Biochemist: The target is PilT protein domain protein, from bacteria, with this sequence: MDVVVDTNVVVSGLLFKGLPGRIVSLWKQRDIIPYVTREIVDEYIRVLTYPKFQLSGLEIEYLVYQEILPYVEIVKPLTRVHVVHDDPADDMFLHCALAGQVKTIISGDKHLLDVQAYKSISILDPADFLQKFSG
The binder is a nanobody, numbered sequentially along the chain rather than by an antibody scheme, and it starts as: QVQLVESGGGLVQAGGTLKLSCAASGSISSFNIMAWYRQAPGKQRELVASIFWEGSTLYADSVKGRFTISKDNAENTLYLRMNSLKPEDTAVYYCKAKLFVNMEAYNYWGQGTQVTVSS

Folding the sequences together gives this model.
């Protein structure tokens, strides 16, 4: 199943315990295929480097090159939309889904979740995604 | 207050094997990342190996293929098995545990155990 995963879910799944960790397990098992753009990968790296996490350079490199990049499909956005009015930076996940023809965005972010759907793209939190993903 | 106590260090000949242990005063299953660091005389403390909560591991290039990090949640103990030891592995080895509370990192350190590798 092709998905787009927002930054909070990815970072939480890599670092913290809980439902986001199950999303990471699914892509490592290749049961889901996360789609990214270059902009999304840059966002994942930027957040992993936040001082509050106190991750070493080696730990960040491991997470990026061993836990993220081997599993993602990289796409280039062809269309730009302005849908997430309260947080326009989140439009990048819609751009990725449109470019990859992906029908599901997994997000923990209130602004993106409040959109609920855009065209044929559904926006689900990790709990709702996992309940609908029966395997 | 979590306490970490390293043991298993000592003097060993080059090519030898040692197993370091880090006993925790509480449950290690709560920690998000555990790690071994080392500090040689006149050098800065450097990361040797990390183990993530789900069991994934990473190693510094200088020890990859020779050292193995592992943990036993039932025994509340972190391990470092060191094979093919070299004089350049001589250092004080420190256990570290990281806990995230409200997305903030809290780090706990042991007091260290000396490893000396003779040629």
Every structure here is computed, and so is every verdict on binding; none of it has been measured.

The first variant carries two changes, S30Y in CDR1 and T57M in CDR2. What do the old residues do, and how does the pair fare?

Structural biologist: In the starting design, which is our first reference, binder S30 only grazes the target's K17, and binder T57 only grazes the target's Y62. With both changes made, computed binding goes down by a large margin, so the reference stays as it was. The new Y30 and M57 still make only those glancing contacts, while binder W53 gains a hydrogen bond to the backbone of the target's L14. The contacts therefore don't explain the loss, and the pair can't tell us which change matters more.

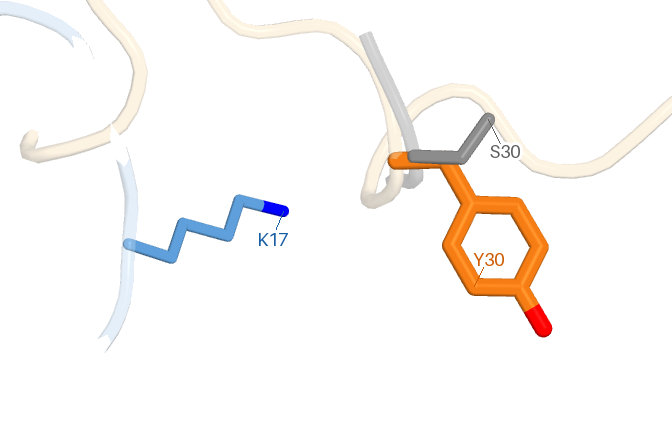
S30Y beside the target's K17, with the old side chain in gray, the new one in orange and the target in blue. The close-ups each come from a single predicted structure, whose polar contacts are dashed; a bond that most other predictions lack is treated as absent in the text.

Biochemist: Take the same two positions with different chemistry: S30P and T57V. Proline is rigid, and valine has no hydroxyl. What happens to those light contacts with the target's K17 and Y62?

Structural biologist: Predicted binding is reduced, though not as severely as with tyrosine and methionine, and the reference is kept. P30 still skims the target's K17 and V57 still skims Y62. Again the contacts give no reason for the drop, and the two changes can't be separated.

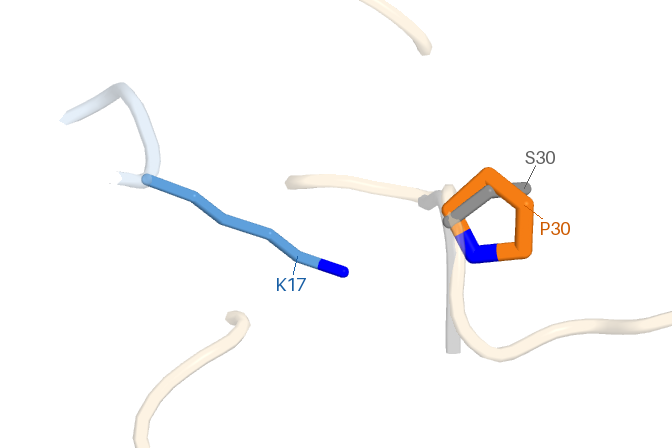
S30P beside the target's K17.

Biochemist: Now a single change in CDR1, S29F. What does S29 contribute in the reference?

Structural biologist: Its backbone, not its side chain, hydrogen-bonds to the target's K17. The F29 variant is predicted to destabilize the complex strongly, so S29 stays. The model no longer places the binder reliably, which means there are no new contacts to read. Since any residue has a backbone, the serine hydroxyl is probably not what is missed; a large aromatic ring may simply be too bulky for this spot.

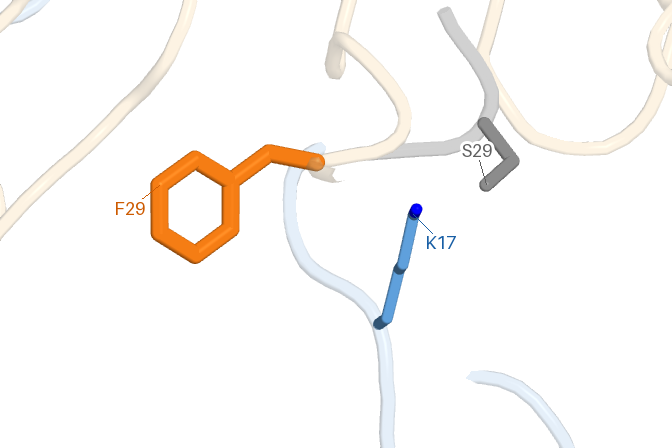
S29F beside the target's K17, with the variant laid onto the earlier design's pose.

Biochemist: Another single change, this time in CDR2: S56N. Serine is small and polar, while asparagine is a little longer and carries an amide. What is S56 touching?

Structural biologist: It packs against the target's Y62. With asparagine there, predicted binding is improved, so S56N is carried forward and the variant becomes the reference. N56 keeps its packing on Y62 and adds hydrogen bonds to the target's Y62 and E67. Binder E54 also no longer sits close to the like-charged E67. The likely reason is that the longer, neutral amide reaches polar partners that serine did not, and because this change was made alone, the gain belongs to it.

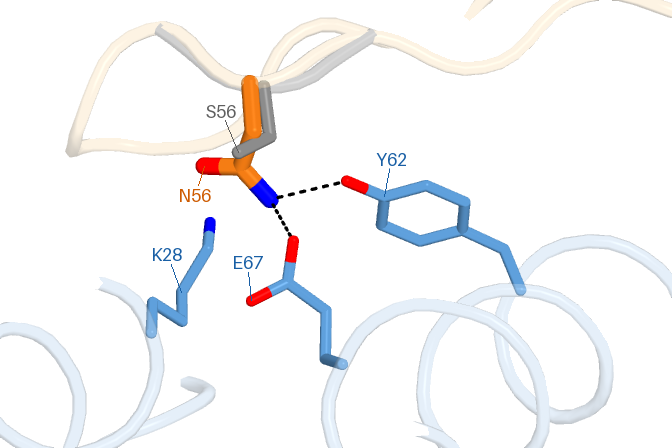
S56N beside the target's K28, Y62 and E67.

Biochemist: On that new reference, consider N32Y in CDR1 together with L58Y in CDR2. What do N32 and L58 do before the change?

Structural biologist: The side chain of N32 hydrogen-bonds to the backbone of the target's L15, and binder L58 packs on the target's L58, E59 and Y62. With two tyrosines in their place, computed binding falls a long way, and neither change is kept. The binder's placement becomes unreliable, so no new contacts can be described. Tyrosine is much larger than asparagine and bulkier than leucine, so crowding is a plausible cause, but the pair doesn't say at which position.

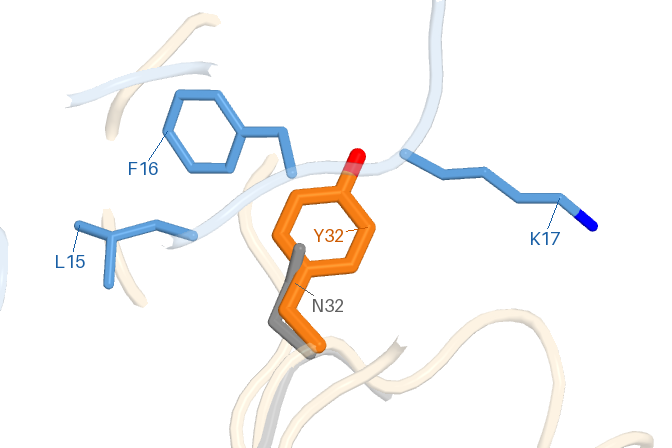
N32Y beside the target's L15, F16 and K17.

Biochemist: What about N56D with F100V? The first swaps the newly installed amide for a negative charge, and the second trims an aromatic residue in CDR3.

Structural biologist: N56 is the residue bonded to the target's Y62 and E67, and F100 packs on the target's L15, F16 and F53. The double variant is predicted to destabilize the complex by a wide margin, and the reference holds. Its pose can't be trusted, so the new contacts are unknown. Two reasonable suspects are aspartate's charge facing the acidic E67 and valine's smaller surface against a greasy patch; neither can be singled out.

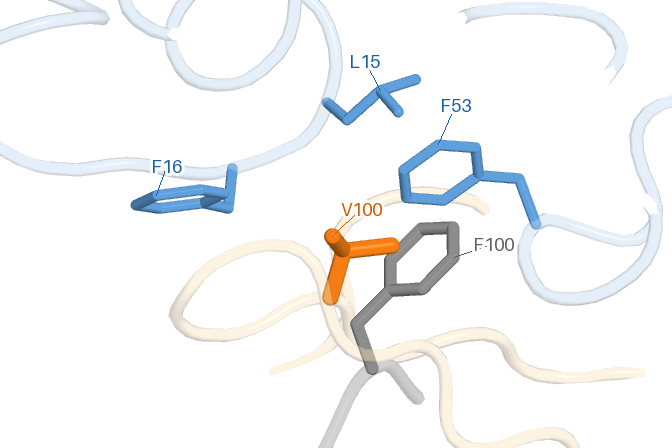
F100V beside the target's L15, F16 and F53.

Biochemist: Back to position 32, with N32H, now paired with S50L in CDR2. What would each replace?

Structural biologist: N32H replaces the side chain that bonds to the backbone of the target's L15, and S50L replaces a serine that hydrogen-bonds to the target's E59. Predicted binding is greatly reduced, so both originals remain. Here too the model gives no dependable placement. Leucine cannot make a side-chain hydrogen bond to E59, which may be part of the cost, but the histidine came with it and shares the blame.

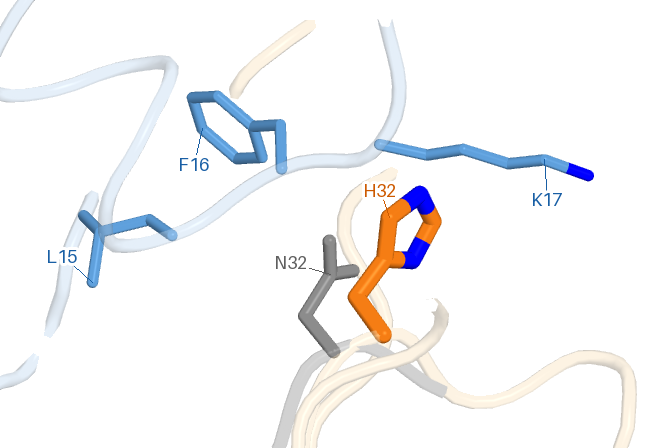
N32H beside the target's L15, F16 and K17.

Biochemist: If E59 is the neighbor, S50R would at least offer it an opposite charge. Here that comes with F52M, also in CDR2. What does F52 hold?

Structural biologist: F52 packs on the target's E59, Y62 and L63, right beside the bond from S50 to E59. Even with the opposite charge on offer, computed binding drops sharply, and the reference is unchanged. The variant has no reliable pose, so whether R50 ever meets E59 is unknown. Arginine is far larger than serine, and methionine lacks the aromatic ring of F52; either could be responsible.

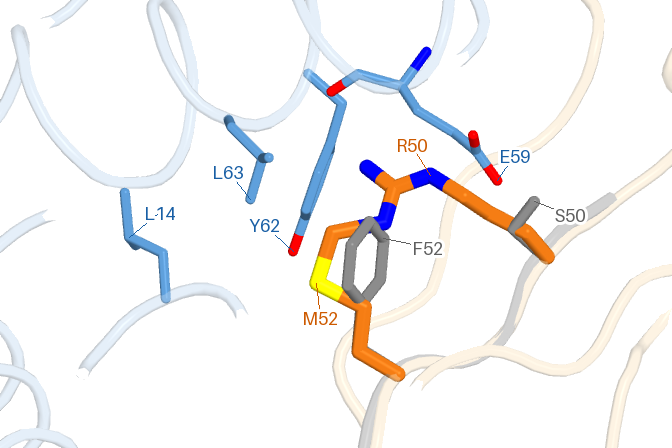
F52M and S50R beside the target's L14, E59, Y62 and L63, with the variant laid onto the earlier design's pose.

Biochemist: Next to those sit T57 and L58. The variant has T57A and L58M. T57 only brushes the target's Y62, and L58 packs on the target's L58, E59 and Y62. What does the prediction say?

Structural biologist: The pair is predicted to stabilize the complex, so T57A and L58M are both carried forward into a new reference. A57 still just brushes Y62. M58 keeps its packing on the target's L58 and Y62 but gives up E59. That is no visible gain, so the contacts don't account for the improvement. They do show that methionine, flexible and nonpolar, can keep most of leucine's role.

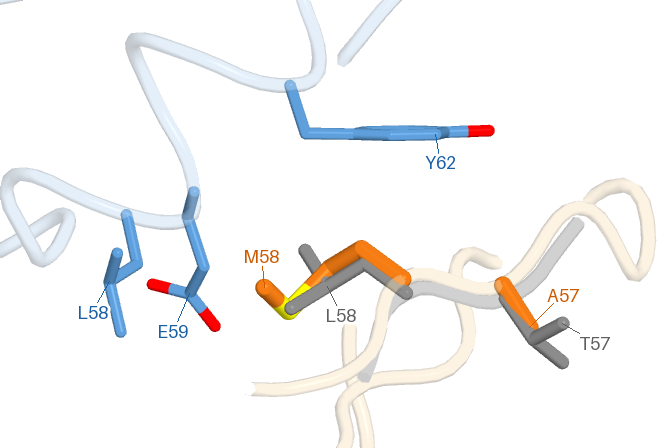
L58M and T57A beside the target's L58, E59 and Y62.

Biochemist: Consider F52S and F100L together, which removes both aromatic rings. Remind me what each ring touches.

Structural biologist: F52 covers the target's E59, Y62 and L63, while F100 covers L15, F16 and F53. Without them, predicted binding is much reduced, and both phenylalanines stay. The modelled pose is not dependable. Serine is small and polar, so it would give up most of the nonpolar surface at 52; leucine at 100 stays greasy but loses the ring. The loss can't be divided between them.

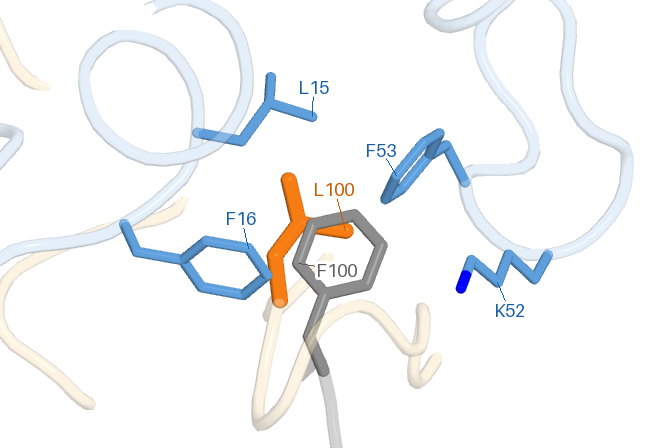
F100L beside the target's L15, F16, K52 and F53.

Biochemist: E54Q and M103G come as a pair: a charge neutralized in CDR2 and a side chain deleted in CDR3. What are E54 and M103 doing?

Structural biologist: E54 lightly touches the target's G21 and S25, and M103 packs on the target's F16, K52 and F53. Computed binding goes up, and both changes enter the reference. Q54 now hydrogen-bonds to the backbone of G21 and packs on it, whereas G103 only skims the three residues that methionine had covered. The new glutamine contacts probably help, and the methionine packing appears to be expendable, at least in this combination.

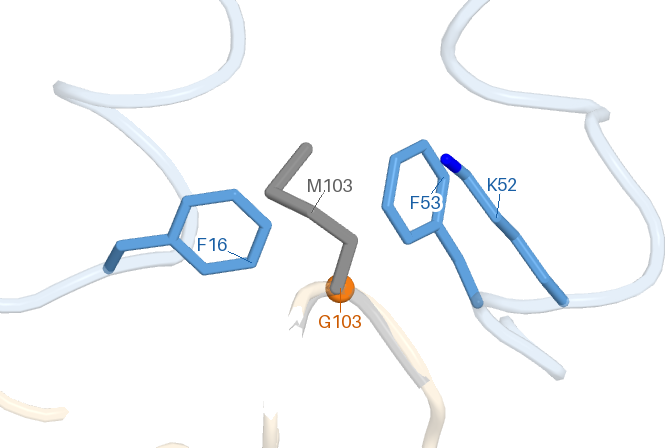
M103G beside the target's F16, K52 and F53.

Biochemist: F52Y keeps the ring and adds a hydroxyl. It is joined by K98E in CDR3, where the lysine side chain hydrogen-bonds to the backbone of the target's F53 and Q54. Does the ring suffice?

Structural biologist: Not in this pairing: the complex is predicted to be strongly destabilized, and the reference stands. Y52 still packs on the target's Y62 and L63 but loses E59. E98 merely grazes F53 and Q54, although binder A105 picks up a backbone hydrogen bond to Q54. Reversing the charge at 98 removes the lysine's bonds, a likely contributor, but the tyrosine may cost something as well.

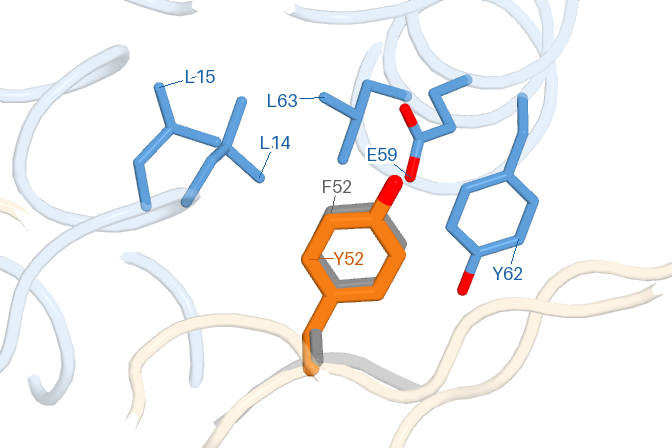
F52Y beside the target's L14, L15, E59, Y62 and L63.

Biochemist: Now F52L with G103E. The glycine has only faint contact with the target's F16, K52 and F53, and a glutamate there could meet a lysine.

Structural biologist: It does meet it: E103 forms a salt bridge with the target's K52 and packs on F16. Yet predicted binding falls heavily, and neither change is kept. L52 only grazes L63, having lost its packing on E59 and Y62. Binder M58 gains packing on E59, while N56 loses its packing on E67. The likeliest reading is that the new salt bridge doesn't repay what leucine gives up at 52.

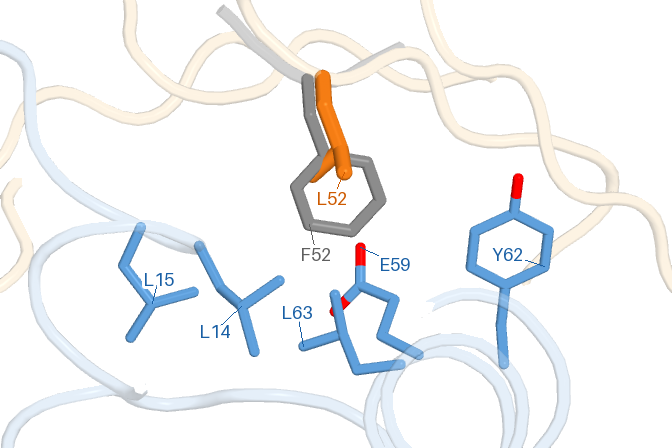
F52L beside the target's L14, L15, E59, Y62 and L63.

Biochemist: And F52L with A105I instead? What does A105 do?

Structural biologist: A105 pairs backbone to backbone with the target's K52 and packs on F53 and Q54. With the two changes, computed binding again goes far down, and the reference is retained. The pose is too uncertain to yield contacts. Isoleucine is much bulkier than alanine and may not fit so close to the target, but F52L is present too, so the cause stays open.

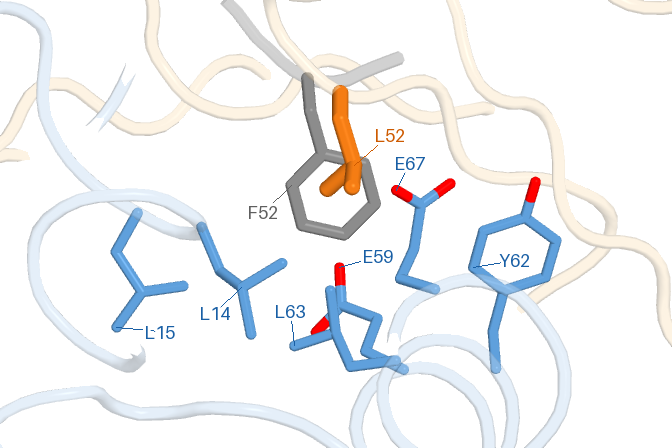
F52L beside the target's L14, L15, E59, Y62, L63 and E67.

Biochemist: Then F52D with A105T: a charge at 52 and a slightly larger, polar residue at 105.

Structural biologist: This variant is also predicted to destabilize the complex by a large amount, so F52 and A105 remain. No trustworthy placement comes out of the model. Aspartate would replace a nonpolar ring with a negative charge near the target's acidic E59, which is a plausible penalty; the share due to threonine is unknown.

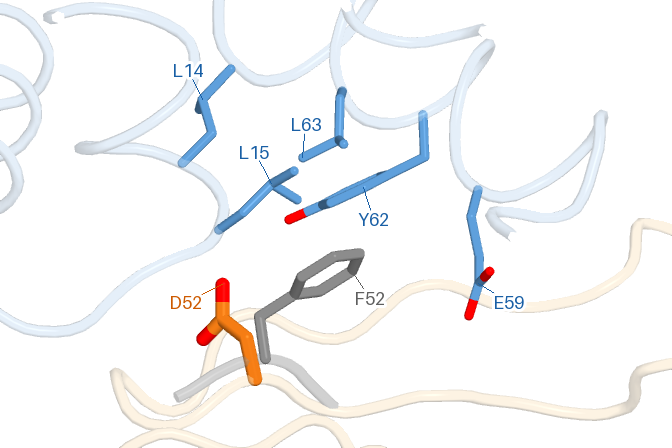
F52D beside the target's L14, L15, E59, Y62 and L63, with the variant laid onto the earlier design's pose.

Biochemist: Which design stands as the best overall, and what does it carry?

Structural biologist: The reference set by E54Q and M103G. It combines S56N, T57A, L58M, E54Q and M103G, and its predicted binding is far better than that of the starting design. Its sequence is: QVQLVESGGGLVQAGGTLKLSCAASGSISSFNIMAWYRQAPGKQRELVASIFWQGNAMYADSVKGRFTISKDNAENTLYLRMNSLKPEDTAVYYCKAKLFVNGEAYNYWGQGTQVTVSS

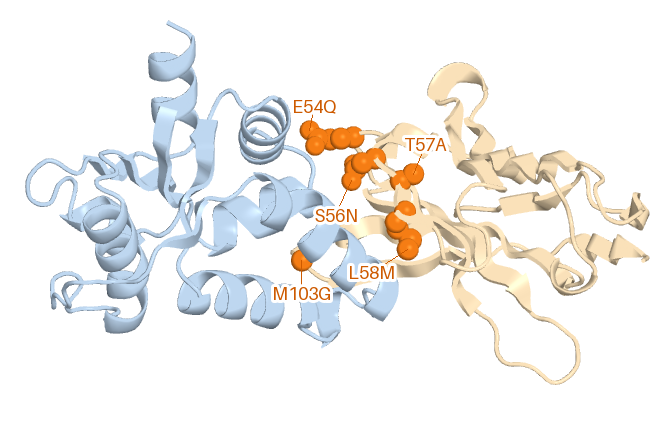
The whole final complex, with the target in pale blue, the binder in pale orange and the side chains that differ from the start as orange spheres.

Biochemist: So what does this target want from a binder?

Structural biologist: The predictions favor aromatic, nonpolar side chains at two places. F52 sits on the target's E59, Y62 and L63, and F100 sits on L15, F16 and F53. Every replacement tried at either one came out far worse, though always alongside another change.

Around them, the predictions favor modest polar groups: N32 for the backbone of L15, S50 for E59, and K98 for the backbone of F53 and Q54. Their replacements also failed, again only in pairs. At 56, asparagine is the clearest lesson, because it improved the prediction on its own. At 54, neutral glutamine looks better suited than glutamate, with M103G sharing the credit.

Biochemist: And what should be avoided?

Structural biologist: Bulk at S29, where phenylalanine alone was enough to spoil the prediction. Larger residues at A105 are doubtful too, as is tyrosine at 58, where leucine and methionine both serve. Added negative charge is a poor bet at 52, 56 and 98, though none of those was tested alone. Changes at S30 did not help in either pairing. Finally, a new contact is not a gain in itself: E103 won its salt bridge with K52 in a variant that was still predicted to bind far worse. The predictions favor keeping the two aromatic anchors and tuning the polar residues around them.